Designing a minibinder against a bacterial DUF1330 protein

The target is a bacterial protein containing a DUF1330 domain. The site of interest is a largely nonpolar surface where a helical stretch rich in alanine and glycine lies beside beta strands.

Target sequence: MAGGCVGGRLTARSEVEAGSKRRISMLDSAVQPNGDIQMAAYFIAQYVVNDVALYGEYAAAAGPTVAAHGGEVVVFDVAAETIEGSPPGPQTVIIKFESTEQAKGWYNSSEYQDIVNKRLAASNGFSVLSQSMNTGD

The starting binder is a helical protein of 93 residues: EKREKIKAKLREMYDILKEQVKESGVDNPDVKKFLDYLEEVMNNDEDPTKEDIERLMKLAKRLLESSKKDPDFAVFVAAYLITAIAQILKEMQ

A model of the two together, with the target as the first chain:
């Protein structure tokens, strides 16, 4: 039923009653076609590298994973200046993706998950995923 | 004692960067400049000097700057090289 319904259609099961139209069904891609603007997402990390050799193993493999998921490294500063507060370390990385979904797709991909523990073990810091603001543009 | 560790770190940097170039086919002149100088330092019969390592740092910083919108990940490797070289310079004091 489902698989071959590319654009075609499938239905549901379980109707015991009226139902049905799974066809109404199921808006396979009638998902939110409301014109929402897809907003860029930024993966932001800041850390200190404590195990340089282990970080190097991560670094050799990391870039291709970002590229495969459409990420663009827009900041890579190994010595970011502290303006206030107590940043965990000077290395600052910001990677732009076209959407939160793409950023999470990258982070959760098997190829990135195969190497991410090297960075986590080699460093101390944080990462967050932040979405750009819609300013009406 | 420290000199063997420095040479080992230089060889590790070399291996990482050569693998990057081989896999990506990147044609960045700053990669070539870094690799050429690193090979000279590694193949010299004498121990690396502080000046050798400072020049490697300058070249690694140029690589970081020139790897701007390069999705083949040179920016990650360049950041590693800068961090590793900074550690070597600290140990040579």
């Amino acid at each position: 039923m489902a698989g071959g319904c590319v654009g075609g259609r499938l239905t549901a099961r379980s109707e015991v009653e009226a139902g049905s139209k799974r066809r109404i069904s199921m808006l396979d891609s009638a998902v939110q076609p409301n014109g929402d603007i897809q907003m860029a997402a930024y993966f932001i990390a800041q850390y200190v590298v404590n195990d340089v050799a282990l970080y190097g193993e991560y670094a050799a493999a990391a870039g291709p994973t970002v590229a495969a998921h459409g990420g663009e490294v827009v900041v890579f500063d190994v010595a970011a200046e502290t303006i206030e507060g107590s940043p965990p370390g000077p290395q600052t990385v910001i990677i732009k993706f076209e959407s939160t979904e793409q950023a999470k797709g990258w982070y959760n991909s098997s190829e990135y998950q195969d190497i991410v523990n090297k960075r986590l073990a080699a460093s101390n810091g944080f990462s967050v995923l932040s979405q750009s603001m819609n300013t009406g543009d | 004692e420290k000199r063997e560790k420095i040479k080992a770190k230089l060889r590790e940097m070399y291996d990482i960067l050569k693998e990057q170039v081989k896999e990506s086919g990147v044609d960045n002149p700053d990669v070539k400049k870094f690799l050429d100088y690193l090979e000279e330092v590694m193949n010299n019969d004498e121990d690396p000097t502080k000046e050798d390592i400072e020049r490697l740092m300058k070249l690694a910083k140029r690589l970081l700057e020139s790897s701007k919108k390069d999705p083949d990940f040179a920016v990650f490797v360049a950041a590693y090289l800068i961090t590793a070289i900074a550690q070597i310079l600290k140990e040579m004091q």

Every structure here is a model, and every gain, loss or tie in binding is calculated rather than measured. Each variant is made from, and compared with, the baseline, meaning the best design so far. Substitutions are always in the binder.

What happens with leucine in place of both Pro71 and Ala79? Pro71, in a loop, has no steady target contact, while Ala79, in helix 4, rests on the target's Phe76.

Result: Computed binding goes down sharply, and the model cannot place the binder reliably. Leucine may be too bulky at 79, though losing the proline could also matter.

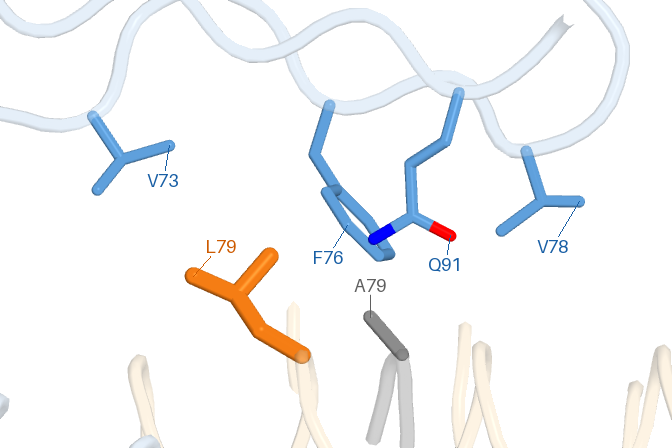
Leucine in place of Ala79 near the target's Phe76 and Val78, with the old side chain gray, the new one orange and target residues blue. Only one of the repeated predictions is pictured each time, with dashes for its possible hydrogen bonds; only those that persist from model to model count as bonds in the text.

What about alanine in place of Ile16 and glutamate in place of Ala79? Ile16, in helix 1, covers the target's Gly56, and Ala79 meets its Phe76.

Result: Computed binding falls steeply, leaving the pose uncertain. Plausibly, alanine gives up nonpolar cover while glutamate pushes a charge against an aromatic ring.

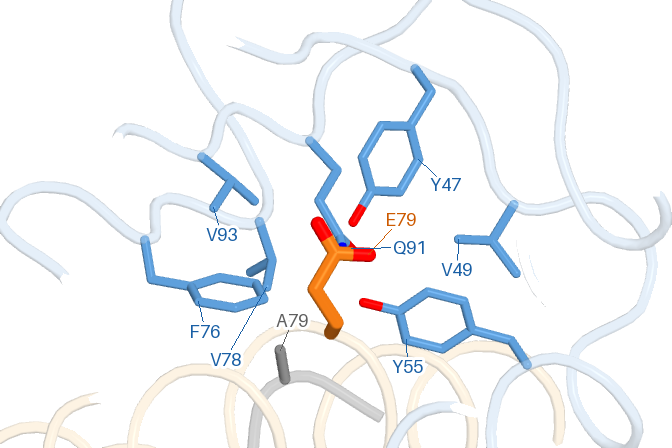
Glutamate in place of Ala79, with the target's Tyr55, Phe76 and Val78.

How does the binder fare with valine in place of Glu12 and phenylalanine in place of Thr83? Glu12, in helix 1, touches the target's Ala53, and Thr83, in helix 4, lies against its Val49 and Val52.

Result: There is a large drop in computed binding, with no dependable pose. A rigid ring may fit poorly at 83, but the valine could share the blame.

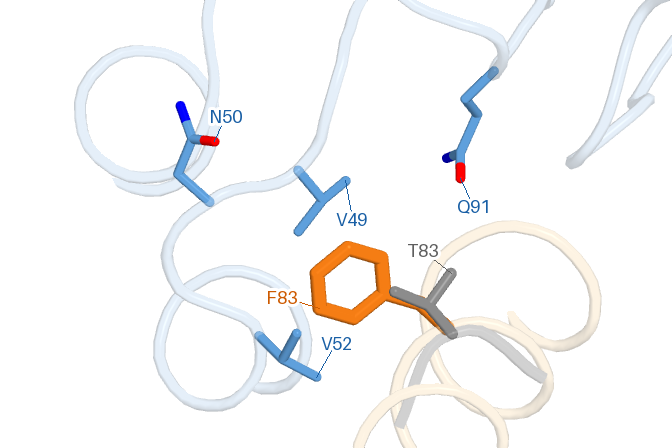
Phenylalanine in place of Thr83, beside the target's Val49, Val52 and Gln91.

What comes of proline in place of Asp72 and glycine in place of Ala79? Asp72, in the loop before helix 4, makes no lasting contact, and Ala79 sits on the target's Phe76.

Result: Computed binding goes up, and this variant becomes the baseline. Pro72 settles against the target's Val66 and Ala67, while Gly79 only grazes its Phe76 and Val78. Proline probably adds nonpolar contact and steadies the loop, and glycine may let the helix sit closer.

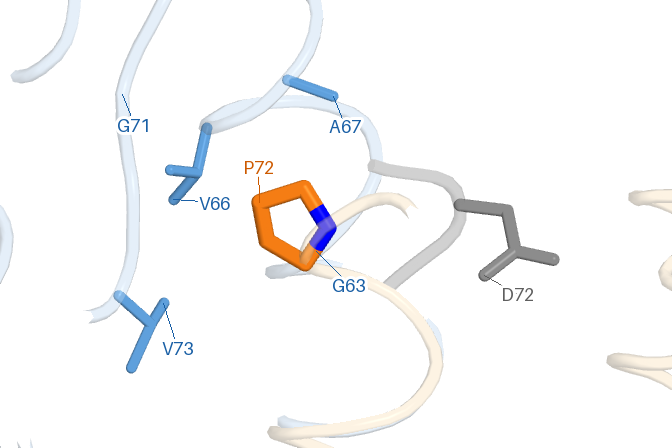
Proline in place of Asp72, near the target's Val66 and Ala67.

What follows from valine in place of Leu64 and histidine in place of Phe76? Leu64, in helix 3, touches the target's Phe76. The binder's own Phe76, in helix 4, nestles among the target's Tyr58, Ala59, Ala62, Gly63, Val66, Val73 and Phe76.

Result: Computed binding goes far down. Val64 loses its contact, and His76 reaches only the target's Ala59, Ala62 and Phe76. A smaller, polar ring seems to fill this greasy pocket poorly.

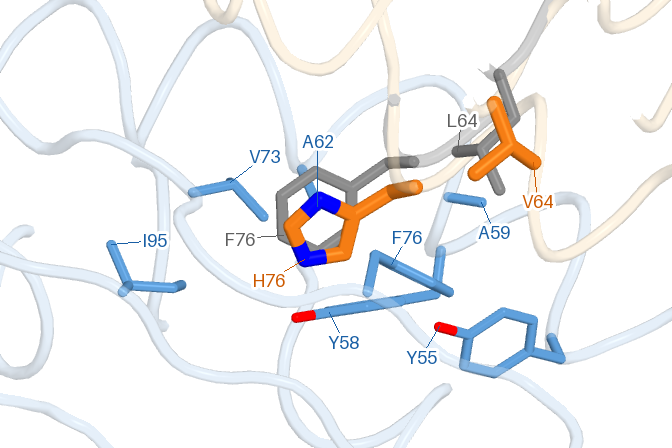
Histidine in place of Phe76 and valine in place of Leu64, with the target's Ala59, Ala62 and Phe76.

What about tyrosine in place of Phe73 and methionine in place of Tyr80? Phe73, in the loop, leans on the target's Pro64, and Tyr80, in helix 4, spans its Val52, Tyr55 and Gly56.

Result: Computed binding drops heavily, and no trustworthy pose emerges. Methionine may not replace a flat ring lying over glycine, although the added hydroxyl at 73 could also contribute.

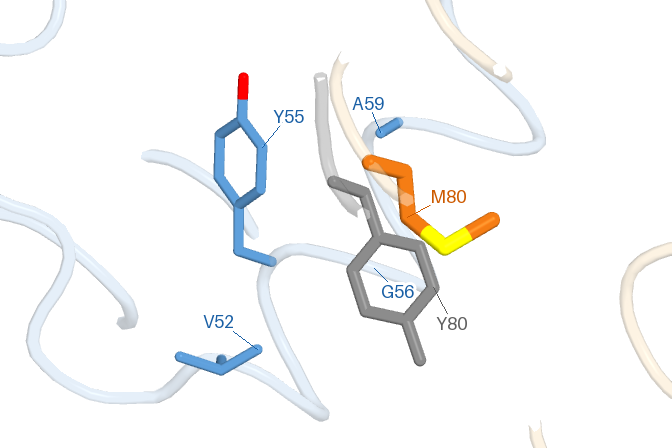
Methionine in place of Tyr80, by the target's Val52, Tyr55 and Gly56.

What do lysine in place of Glu12 and glutamine in place of Thr83 do? Glu12 now just brushes the target's Ala53. Thr83 touches its Val49 and Val52 and hydrogen-bonds to its Gln91.

Result: Computed binding goes up, and both substitutions join the baseline. Lys12 forms a salt bridge with the target's Glu57, Gln83 keeps the threonine's contacts, and the binder's Val77 now meets the target's Ala59. Turning like charges into opposite ones is a likely benefit, though neither substitution is tested alone.

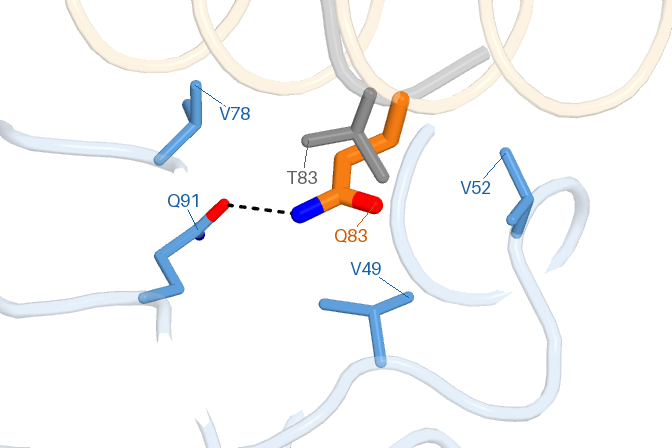
Glutamine in place of Thr83, with the target's Val49, Val52 and Gln91.

What happens with phenylalanine in place of Leu64 and tyrosine in place of Phe76? Both existing residues touch the target's Phe76, with the binder's Phe76 occupying the nonpolar pocket.

Result: The loss in computed binding is large, and the binder's placement is unclear. Extra bulk may crowd the site, and the pocket may offer a hydroxyl no partner.

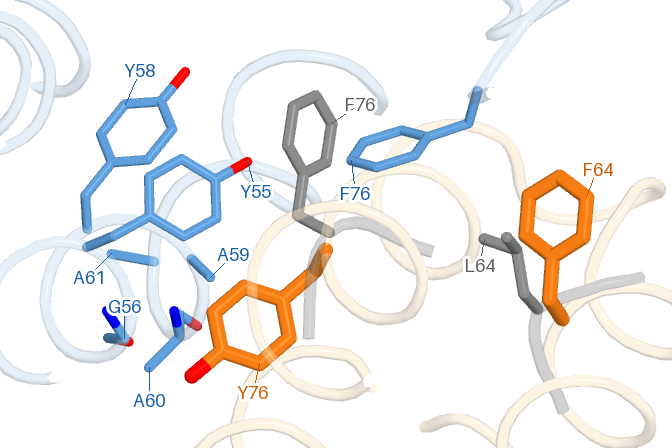
Tyrosine in place of Phe76 and phenylalanine in place of Leu64, near the target's Tyr58, Ala59 and Phe76.

How about methionine in place of Pro72 and lysine in place of Phe76? Pro72 rests on the target's Val66, Ala67 and Val73, next to the pocket holding the binder's Phe76.

Result: Computed binding plunges, without a convincing pose. Burying a charge is probably costly, and methionine may loosen the loop.

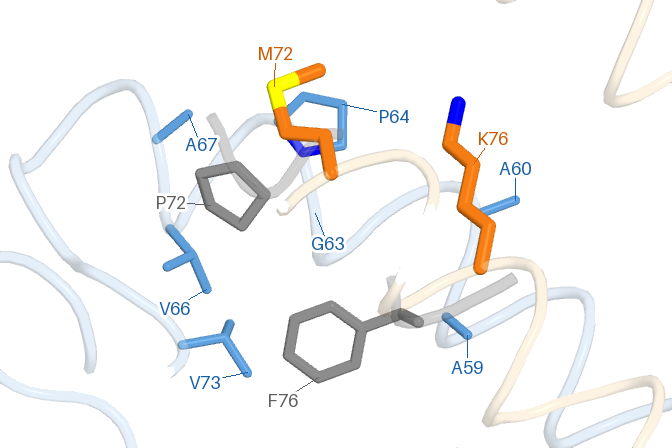
Lysine in place of Phe76 and methionine in place of Pro72, with the target's Ala59, Val66 and Ala67.

And methionine in place of Pro72 with threonine in place of Phe76? The same loop and pocket contacts are involved.

Result: Computed binding again goes down a long way, and the pose is unresolved. Threonine is uncharged but probably too small, though the methionine shared by both variants clouds the comparison.

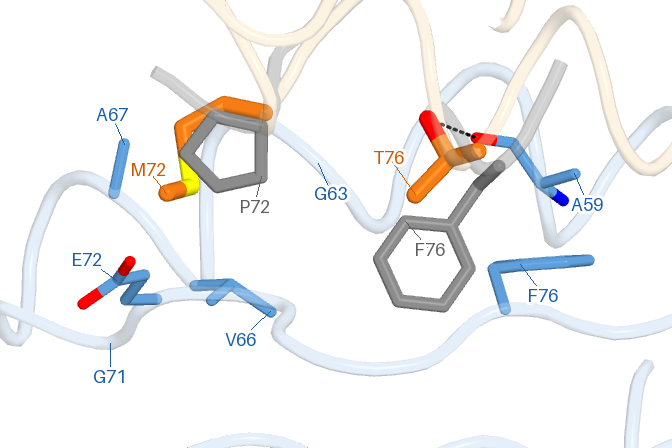
Threonine in place of Phe76 and methionine in place of Pro72, near the target's Ala59, Val66 and Ala67.

What comes of valine in place of Ile82 and histidine in place of Gln87? In helix 4, Ile82 contacts the target's Val78, and Gln87 skims its Val52.

Result: Computed binding holds about level, so the baseline stays. Val82 still meets the target's Val78, and His87 lies against its Val52, which the binder's Gln83 no longer touches. Small gains and losses may cancel.

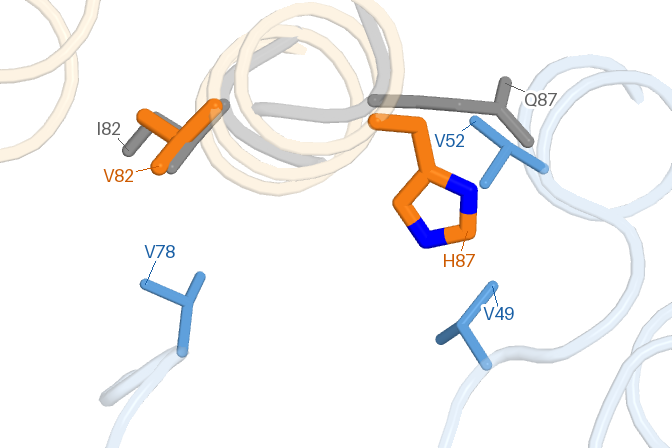
Histidine in place of Gln87 and valine in place of Ile82, with the target's Val52 and Val78.

What if valine in place of Ile82 comes with arginine in place of Ala84? Ile82 touches the target's Val78, while neighboring Ala84 scarcely reaches its Val52.

Result: Down goes computed binding, by a wide margin. Arg84 meets the target's Val52 and Ala53, but Val82's contact fades and the Lys12 salt bridge disappears. Since Val82 was tolerated before, arginine is the likelier cause, perhaps through bulk or charge.

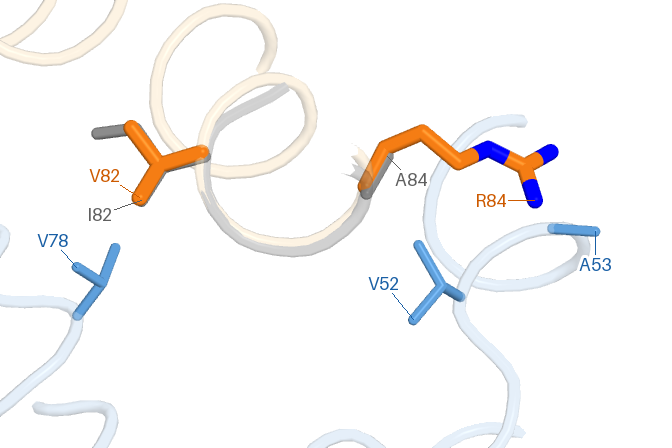
Arginine in place of Ala84 and valine in place of Ile82, beside the target's Val52, Ala53 and Val78.

What about arginine in place of Tyr80 and serine in place of Ala84? Tyr80 covers the target's Val52, Tyr55 and Gly56, and Ala84 grazes that same valine.

Result: Computed binding sinks sharply, with no reliable placement. As with methionine at 80, a flexible chain may be a poor stand-in for the ring.

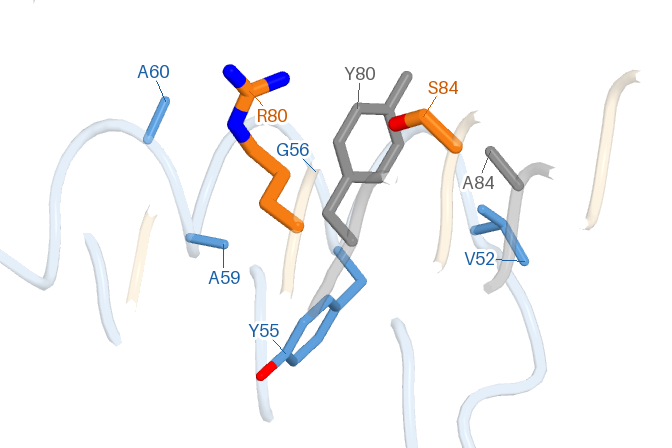
Arginine in place of Tyr80 and serine in place of Ala84, with the target's Val52, Tyr55 and Gly56.

How do threonine in place of Phe76 and asparagine in place of Gln83 fare? Phe76 fills the pocket, and Gln83 contacts the target's Val49, Val52 and Gln91.

Result: Computed binding goes down greatly. Thr76 touches only the target's Ala59, hydrogen-bonding to its backbone. Asn83 keeps the bond to the target's Gln91 but loses its Val49. The new hydrogen bond apparently cannot repay the lost packing.

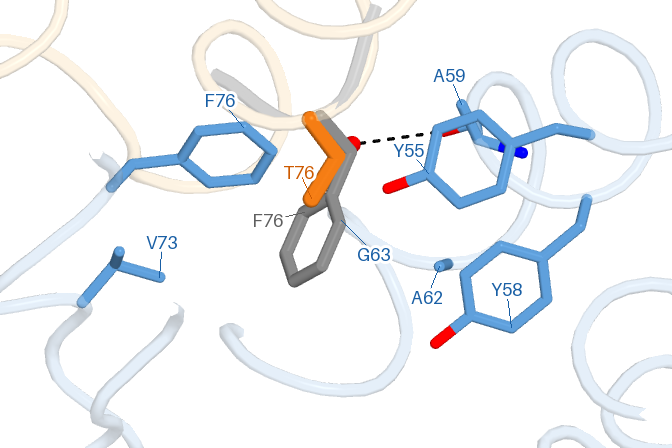
Threonine in place of Phe76, among the target's Tyr58, Ala59 and Ala62.

What follows from valine in place of Gln20 and arginine in place of Lys68? Gln20, in helix 1, lightly touches the target's Ala59, Ala60 and Pro64. Lys68, in helix 3, lies on its Phe76.

Result: Computed binding goes up, making this the new baseline. Val20 sits against the target's Ala60, and Arg68 hydrogen-bonds to the backbone of its Val74. Either could help, as valine suits an alanine surface and arginine can reach an exposed strand backbone.

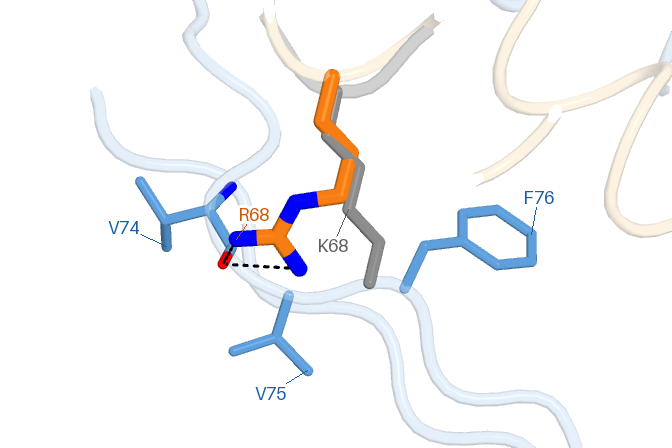
Arginine in place of Lys68, with the target's Val74, Val75 and Phe76.

What happens with glutamate in place of both Asp30 and Phe73? Asp30, in helix 2, has no steady target contact, while Phe73 lies over the target's Pro64 and Ala67.

Result: Computed binding goes down. Glu30 stays clear of the target, Glu73 touches its Gly63 and Pro64, and the binder's Phe76 loses the target's Val73. Trading a ring for a charge on this nonpolar patch is the probable cause.

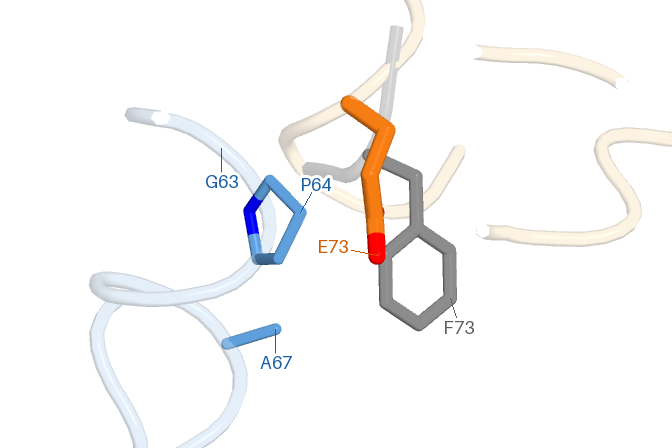
Glutamate in place of Phe73, by the target's Gly63, Pro64 and Ala67.

What about serine in place of Val20 and methionine in place of Phe76? Val20 contacts the target's Ala60, and the binder's Phe76 now reaches the target's Val93 as well as the rest of the pocket.

Result: Computed binding falls a long way. Ser20 hardly touches the target's Ala60, and Met76 loses its Gly63, Val66, Val73 and Val93. Being nonpolar seems insufficient at 76 without the ring's shape.

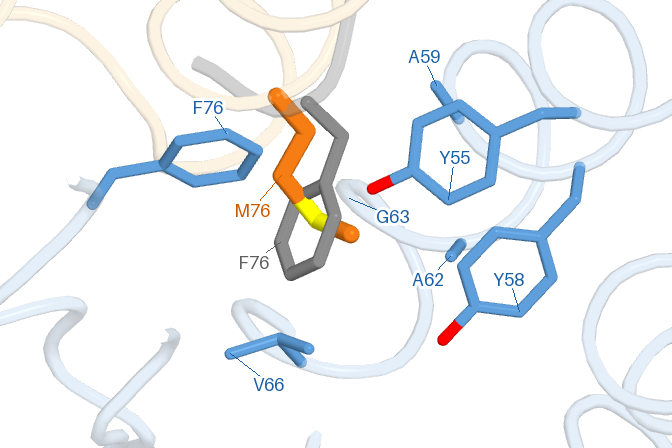
Methionine in place of Phe76, with the target's Tyr58, Ala59, Ala62 and Phe76.

The best design carries Lys12, Val20, Arg68, Pro72, Gly79 and Gln83. Its computed binding is far above the start's, and its interface is predicted with confidence.

Final sequence: EKREKIKAKLRKMYDILKEVVKESGVDNPDVKKFLDYLEEVMNNDEDPTKEDIERLMKLAKRLLESSRKDPPFAVFVAGYLIQAIAQILKEMQ

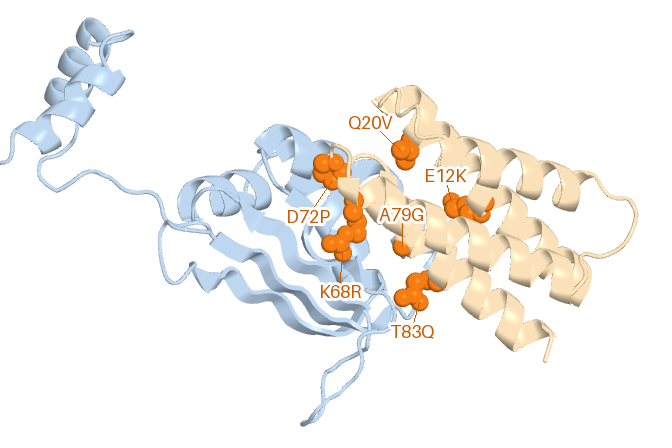
The final complex, with the target pale blue, the binder pale orange and side chains that differ from the start as orange spheres.

Substitutions came in pairs, so the lessons about single positions are inferences. The predictions favor a binder with phenylalanine at 76 in the nonpolar pocket and tyrosine at 80 over the target's Gly56. Around these they favor nonpolar contacts from Ile16, Val20, Leu64, Pro72, Phe73, Val75, Val77 and Ile82, and minimal bulk at 79. At the edges, they favor Lys12 facing the target's Glu57, Arg68 reaching its Val74 backbone and Gln83 bonding to its Gln91. They argue against replacing the rings at 76 and 80, putting charge at 73, or adding large side chains at 79 and 84.